The target was a Ska2 N-terminal domain-containing protein from Diptera.

Target sequence: MTTQDLTHLEQTVASAGTHLTTVQTKLSEVEKSLANPGEEIDDVCVMELLESMTEVKNEYQNLRKDLKEVQQLQKEMTNTLRYQMSTMKQTFNMLKRRIELKAPQN

Starting minibinder sequence: SSINEKAIEPIEIDMRIAKLLYIKAKAQPSQRDEVIEILEKLERFYAEEEPSDDPELQAARDELKALLAKKRKALEAQ

The predicted pose of the binder on its target:
């Protein structure tokens, strides 16, 4: 994951959060207006809410895709570290056996 | 894991929108068929999403799908 990739991810999360805040504010206003007798729900407002939620859901799908890529890289790094640890253990054991077999006899 | 937690907010908002759509259809019977179609589109969106390994996210999706189906069927029965 490059520095540019992290910046893009951070910008996408911030954008989605801003969109959600705007949607929540507008949704709360519509819910409050329903307490008024005779008030009807505006078709244009509902369509705008649905469109905004489509955008947010697309942003979240893109974020989930990026997260899966990070998780795959993390898995690959873990496997590499396990292999390196196994190699170091084998080397240490071979050196330990060489020291034990090379007892000072001279 | 922070991204998965934030993915629950859109589901909670869609639940509120579904309830709003139901109220709209009840108050404006001429809008009933349009609201049913919108609820069906929302049901398809969440039915077509890949399953999540996060049990909280999957539970929220299942709750939303159940709510959408319940509201749609209630409108269809009118």
């Amino acid at each position: 994951m490059t520095t540019q990739d992290l910046t893009h991810l951070e910008q996408t999360v911030a954008s989605a959060g801003t969109h959600l805040t705007t949607v929540q504010t507008k949704l709360s206003e519509v819910e409050k207006s329903l307490a008024n007798p005779g008030e009807e729900i505006d078709d244009v407002c509902v369509m705008e809410l649905l469109e905004s939620m489509t955008e947010v859901k697309n942003e979240y799908q893109n974020l989930r895709k990026d997260l899966k890529e990070v998780q795959q890289l993390q898995k690959e790094m873990t496997n590499t570290l396990r292999y390196q640890m196994s190699t170091m253990k084998q080397t240490f054991n071979m050196l330990k056996r060489r020291i034990e077999l090379k007892a000072p006899q001279n | 894991s922070s991204i998965n937690e934030k993915a629950i907010e859109p589901i909670e908002i869609d639940m509120r929108i579904a309830k709003l759509l139901y109220i709209k259809a009840k108050a404006q019977p001429s809008q009933r068929d349009e609201v049913i179609e919108i609820l069906e589109k929302l049901e398809r969106f969440y039915a077509e999403e890949e399953p999540s390994d996060d049990p909280e996210l999957q539970a929220a999706r299942d709750e939303l799908k159940a709510l959408l189906a319940k509201k749609r069927k209630a409108l269809e029965a009118q």

Every structure and binding outcome here came from computational prediction, not measurement.

The first candidate made the mutations I13S and I17K in the binder's first helix, where Ile13 lay against target Gln24 and Met53, and Ile17 against target Leu27. The pair was a large predicted setback for binding, so the starting design remained the reference, the best design so far. No reliable pose emerged. Polar side chains probably suited this largely hydrophobic patch poorly.

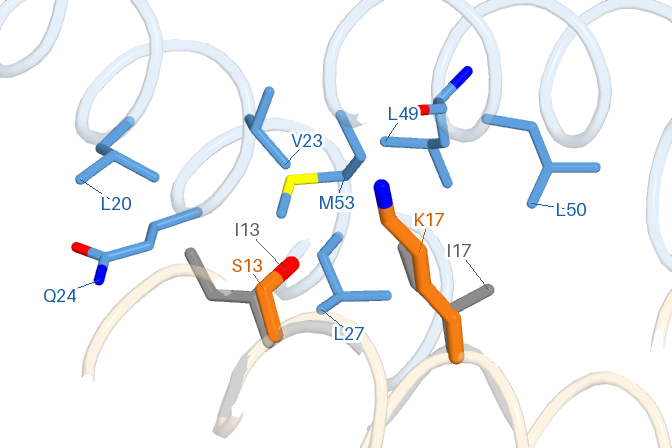
I13S and I17K overlaid on the earlier pose near target Gln24, Leu27 and Met53, with old side chains gray, new ones orange and target residues blue. Only one of the repeated predictions is pictured each time, with dashes for its possible hydrogen bonds; the text follows the consensus of the predictions, so the two can differ.

L21Y changed a first-helix leucine that grazed target Val46, and E50K a loop glutamate paired with target Lys68. Under this variant, interaction was predicted to be strongly disfavoured, and it was dropped. The binder could not be placed with confidence; the bulky ring, the reversed charge or both may have been responsible.

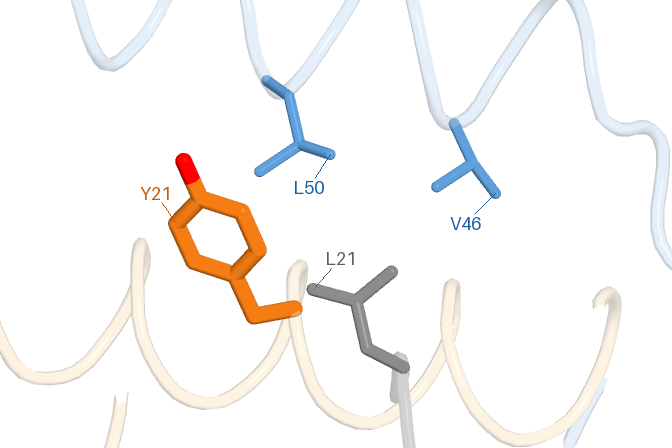
L21Y beside target Val46 and Leu50.

Q28K, Y46D and R61D came next. Binder Gln28, in a loop, hydrogen-bonded to target Glu40, second-helix Tyr46 brushed target Lys57, and third-helix Arg61 sat near the like-charged target Arg64. Compared with the reference, they produced looser predicted binding and were discarded. The new charges looked complementary, but there was no dependable pose to explain the result.

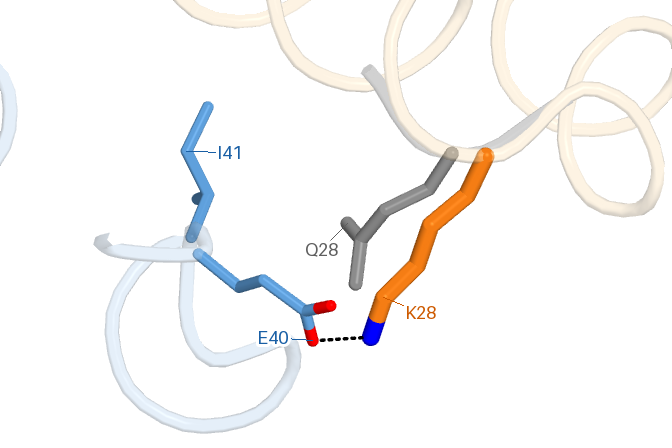
Q28K beside target Glu40 and Ile41.

L21M, L42F and F45Y altered the first two helices. The leucines had skimmed target Val46 and Lys57, respectively, while Phe45 rested on target Lys57 and Gln61. The resulting binder was expected to grip about as firmly as the reference, which stayed. Met21 packed against target Val46, Phe42 met target Leu50, and Tyr45 added a hydrogen bond to the backbone of target Lys57, all without clear net benefit.

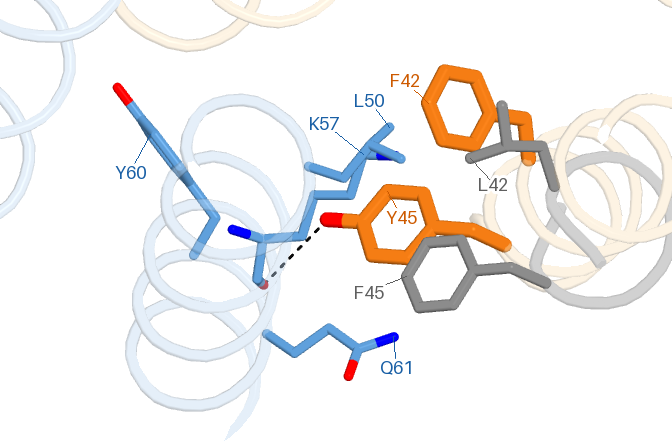
L42F and F45Y with target Leu50, Lys57 and Gln61.

A7M, P10A and Q31K followed. In the first helix, Ala7 touched target Tyr60 and Pro10 touched target Leu20 and Tyr60; second-helix Gln31 only just reached target Asp43. Together the mutations improved predicted binding and entered the reference. Met7 stayed on target Tyr60, Ala10 made only light contact, and Lys31 formed a salt bridge with target Asp43. That bridge or the removal of a helix-straining proline may have helped.

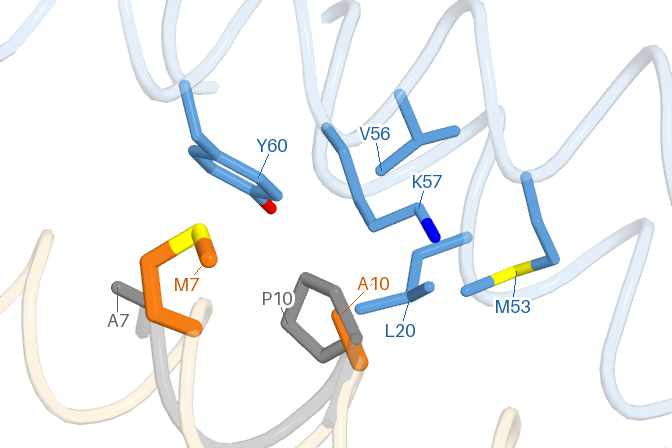
A7M and P10A with target Leu20, Met53 and Tyr60.

E49Q replaced a loop glutamate lightly touching target Gln61 and Arg64, while L64A shortened a third-helix residue with no lasting target contact. Interaction was predicted to be favoured, and both were kept. Gln49 hydrogen-bonded to target Gln61, and the binder's Ala64 stayed off the interface. The bond was a plausible cause, though neither mutation was tested alone.

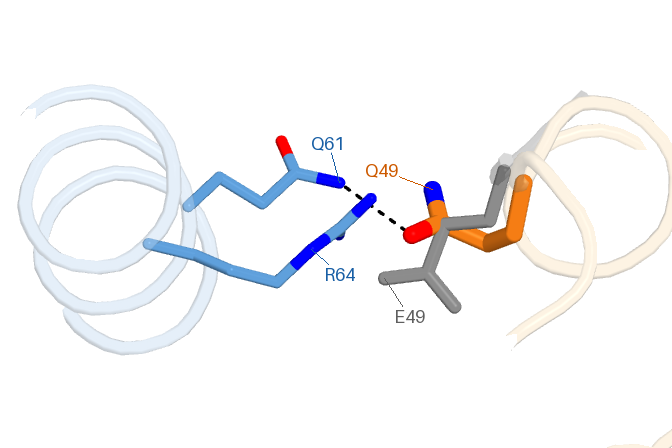
E49Q beside target Gln61 and Arg64.

Q49F then replaced the glutamine bonded to target Gln61. It produced roughly equivalent modelled binding, so Gln49 stayed. Phe49 leaned on target Tyr60, suggesting that aromatic packing could stand in for the hydrogen bond.

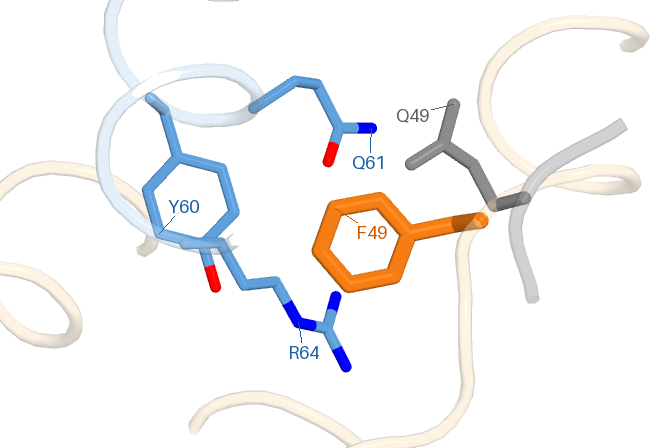
Q49F with target Tyr60, Gln61 and Arg64.

I13K, R16M and K24Y all lay in the first helix. Ile13 contacted target Leu20, Gln24 and Met53, and Lys24 paired with target Asp43. Arg16 engaged the target by lying on Leu27, hydrogen-bonding to Ser28 and forming a salt bridge with Glu31. This binder was expected to grip far less firmly and was set aside. It had no trustworthy pose, perhaps because two salt bridges were removed and a charge entered a hydrophobic patch.

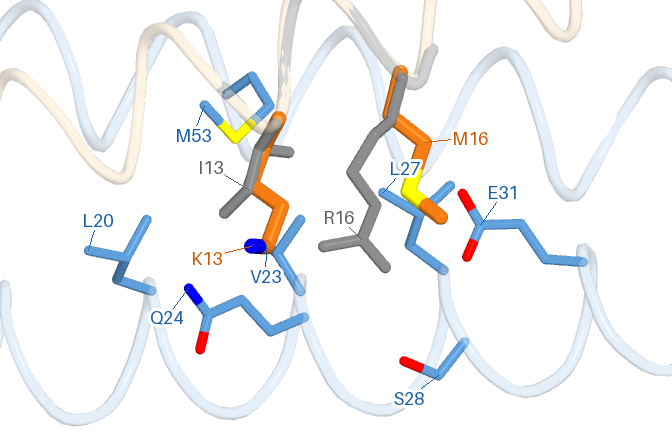
I13K and R16M overlaid on the earlier pose near target Leu27, Ser28, Glu31 and Met53.

R61L removed the third-helix charge near target Arg64. It was an essentially neutral change for predicted binding and was not adopted. Leu61 found no regular partner, and Gln49 lost its bond to target Gln61. Any repulsion between the arginines was apparently minor, or its relief was offset.

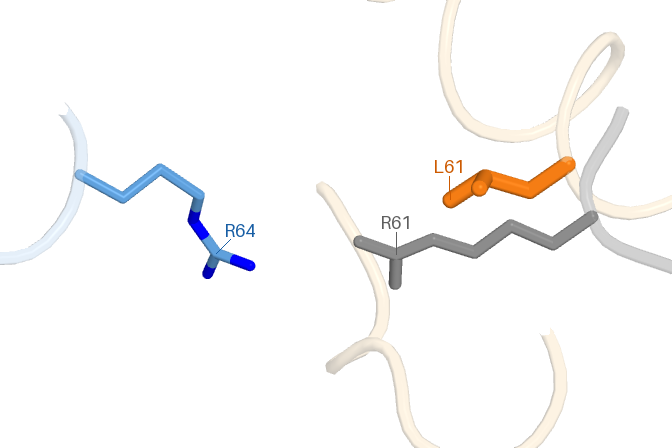
R61L near target Arg64.

L20F enlarged a first-helix leucine nestled among target Leu27, Val30, Glu31 and Ile41, and Q49R replaced the partner of target Gln61. Under this variant, modelled interaction was heavily disfavoured, and the reference stood. Phe20 met target Val30, Leu34 and Ile41, Arg49 bonded to target Asn58, and Phe45 lost contact with target Gln61. These contacts did not explain so large a decline.

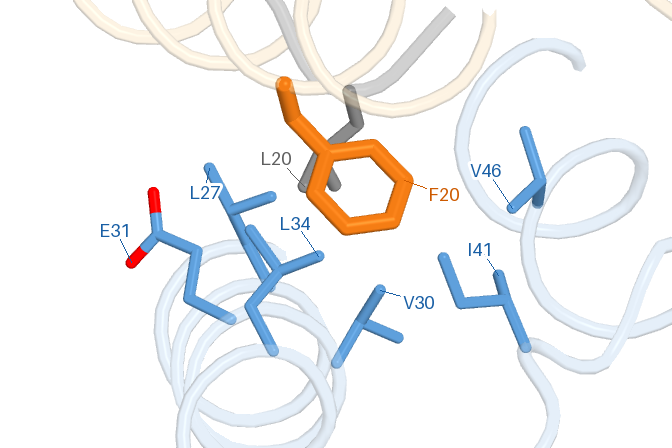
L20F among target Val30, Leu34 and Ile41.

R16H changed only the arginine that engaged target Leu27, Ser28 and Glu31. It produced much looser predicted binding, so Arg16 was retained. No convincing pose was found. Histidine, shorter and mostly uncharged, probably could not reproduce arginine's combination of packing and polar bonds.

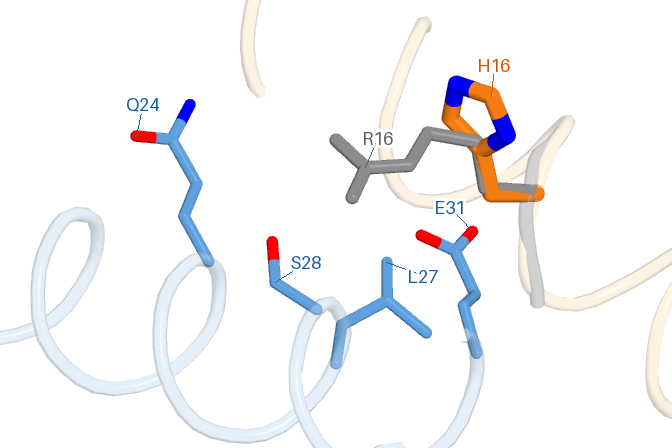
R16H overlaid on the earlier pose near target Leu27, Ser28 and Glu31.

D14Q neutralised a first-helix aspartate salt-bridged to target Lys57, and F45D replaced the ring resting on target Lys57 and Gln61. They yielded a binder expected to grip less firmly, and neither was kept. Gln14 hydrogen-bonded to target Lys57, but Asp45 made no stable contact. Losing the aromatic packing was a plausible cause, though it was not isolated.

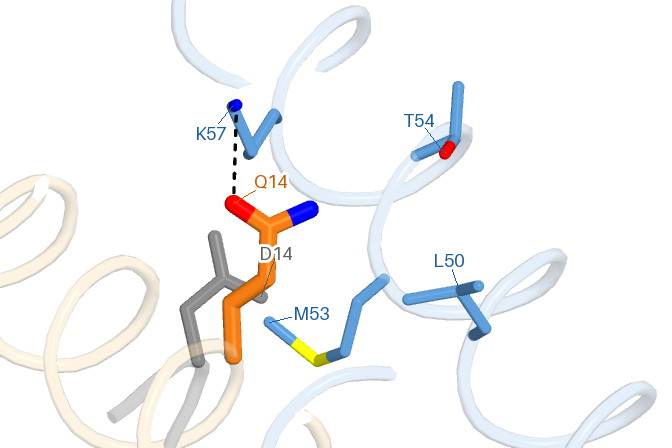
D14Q with target Met53, Thr54 and Lys57.

I13V, D14P and E50Y altered the isoleucine on target Leu20, Gln24 and Met53, the aspartate paired with target Lys57, and a loop glutamate by then without a steady partner. They were a major setback for computed binding and were dropped. The binder shifted, placing Val13 on target Leu27 and Met53, Pro14 on target Leu50 and Met53, and Tyr50 on target Lys57. Arg16 lost its bond to target Ser28. Proline may have distorted the first helix.

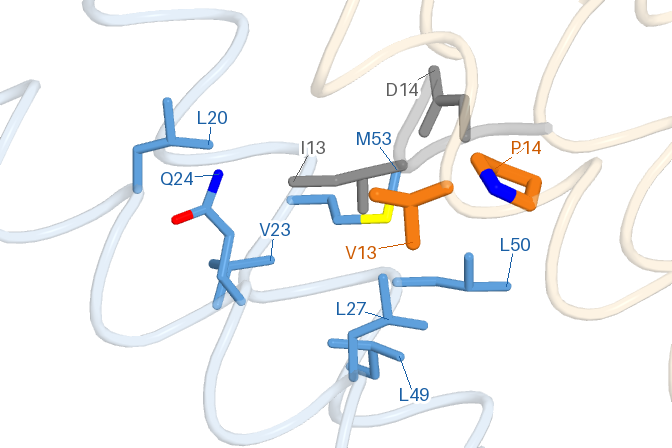
I13V and D14P with target Leu27, Leu50 and Met53.

I11V and E12N changed two first-helix residues that had no persistent target contact. Interaction was predicted to be favoured, and this candidate became the reference. Neither new side chain engaged the target, but binder Lys6 reached target Leu20, and Lys24 bonded to the backbone of target Ile41. The benefit was presumably indirect.

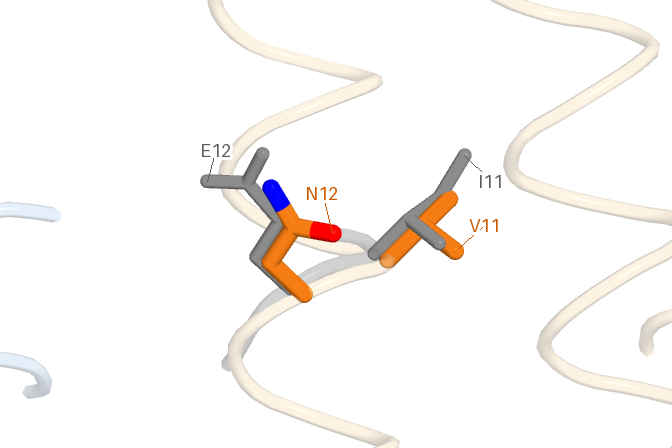
I11V and E12N, with no target residue close enough to draw.

D14L put leucine in place of the aspartate salt-bridged to target Lys57. Compared with the reference, it produced tighter predicted binding and was carried forward. Leu14 packed against target Met53, Val56 and Lys57, and the binder shifted, bringing its Ile3 onto target Val13 and Asp66. Covering this nonpolar surface was apparently worth more than the charge pair.

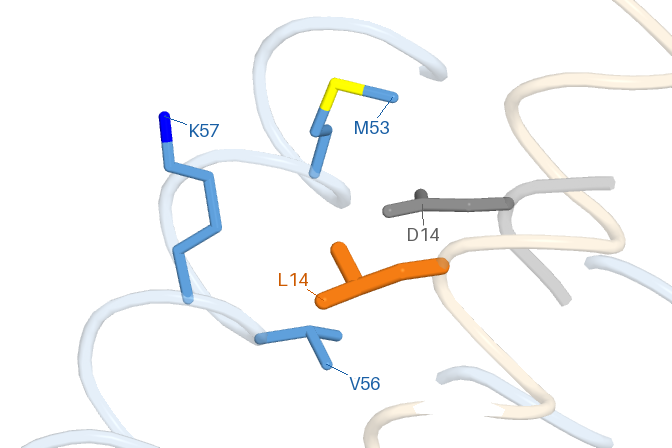
D14L with target Met53, Val56 and Lys57.

I3L and I17L exchanged two first-helix isoleucines. Ile3 touched target Val13, Leu63, Asp66 and Leu67, and Ile17 touched target Leu27, Leu49, Ser52 and Met53. The resulting binder was predicted to grip much less firmly and was discarded. Its placement was uncertain. Since hydrophobicity hardly changed, side-chain shape probably mattered at one or both sites.

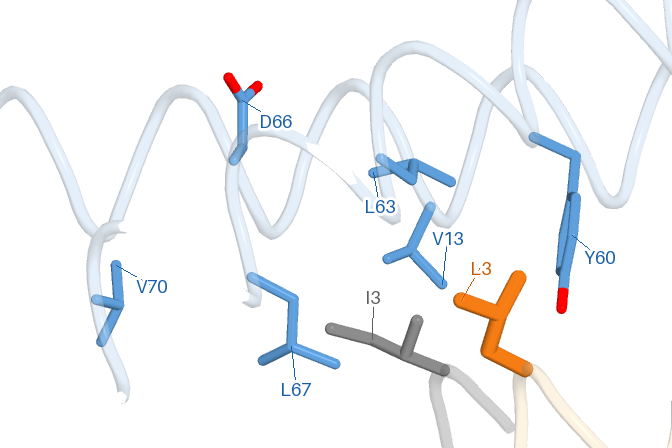
I3L among target Val13, Leu63, Asp66 and Leu67.

R16K substituted lysine for the arginine contacting target Leu27, Ser28 and Glu31. It was a severe setback for predicted binding, leaving the reference unchanged. In a shifted pose, Lys16 merely rested against target Glu31, with neither polar bond, and Ile3 lost much of its packing. Positive charge alone seemed insufficient without arginine's reach and guanidinium group.

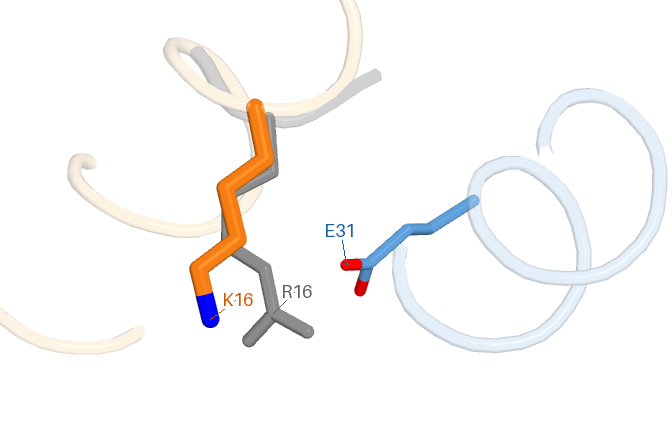
R16K beside target Glu31, with the old binder overlaid on the new pose.

The best design was the D14L candidate, which also carried A7M, P10A, I11V, E12N, Q31K, E49Q and L64A. It was predicted to bind far better than the start, with a confidently modelled interface.

Final sequence: SSINEKMIEAVNILMRIAKLLYIKAKAQPSKRDEVIEILEKLERFYAEQEPSDDPELQAARDEAKALLAKKRKALEAQ

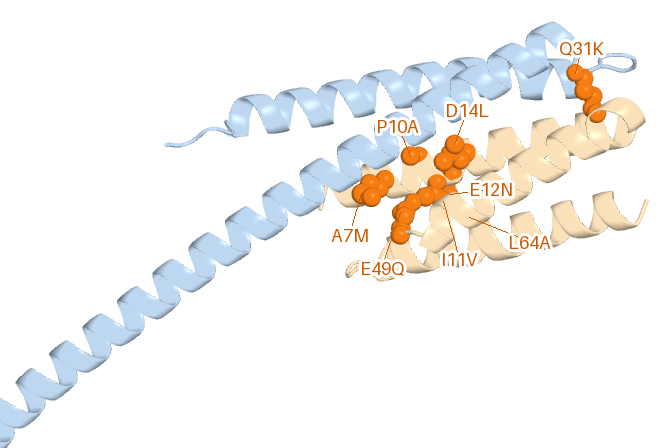
The final complex, with the target pale blue, the binder pale orange and side chains that differ from the start as orange spheres.

The predictions favoured a binder whose first helix laid a hydrophobic stripe of Ile3, Met7, Ala10, Ile13, Leu14, Ile17 and Leu20 along the target's helices. Polar anchors flanked it: Arg16 for target Ser28 and Glu31, and Lys24 and Lys31 for target Asp43. From the second helix, Ile38 covered target Leu50 and Met53, and Phe45 covered target Lys57, Tyr60 and Gln61. Single mutations gave the clearest guidance, favouring arginine over lysine or histidine at binder position 16 and leucine over aspartate at 14, while 49 accepted glutamine or phenylalanine and 61 arginine or leucine. Changes to avoid, though tested only in combination, included polar residues at 13 and 17, leucine at 3 and 17, proline at 14, aromatic rings at 20, 21 and 24, and aspartate at 45.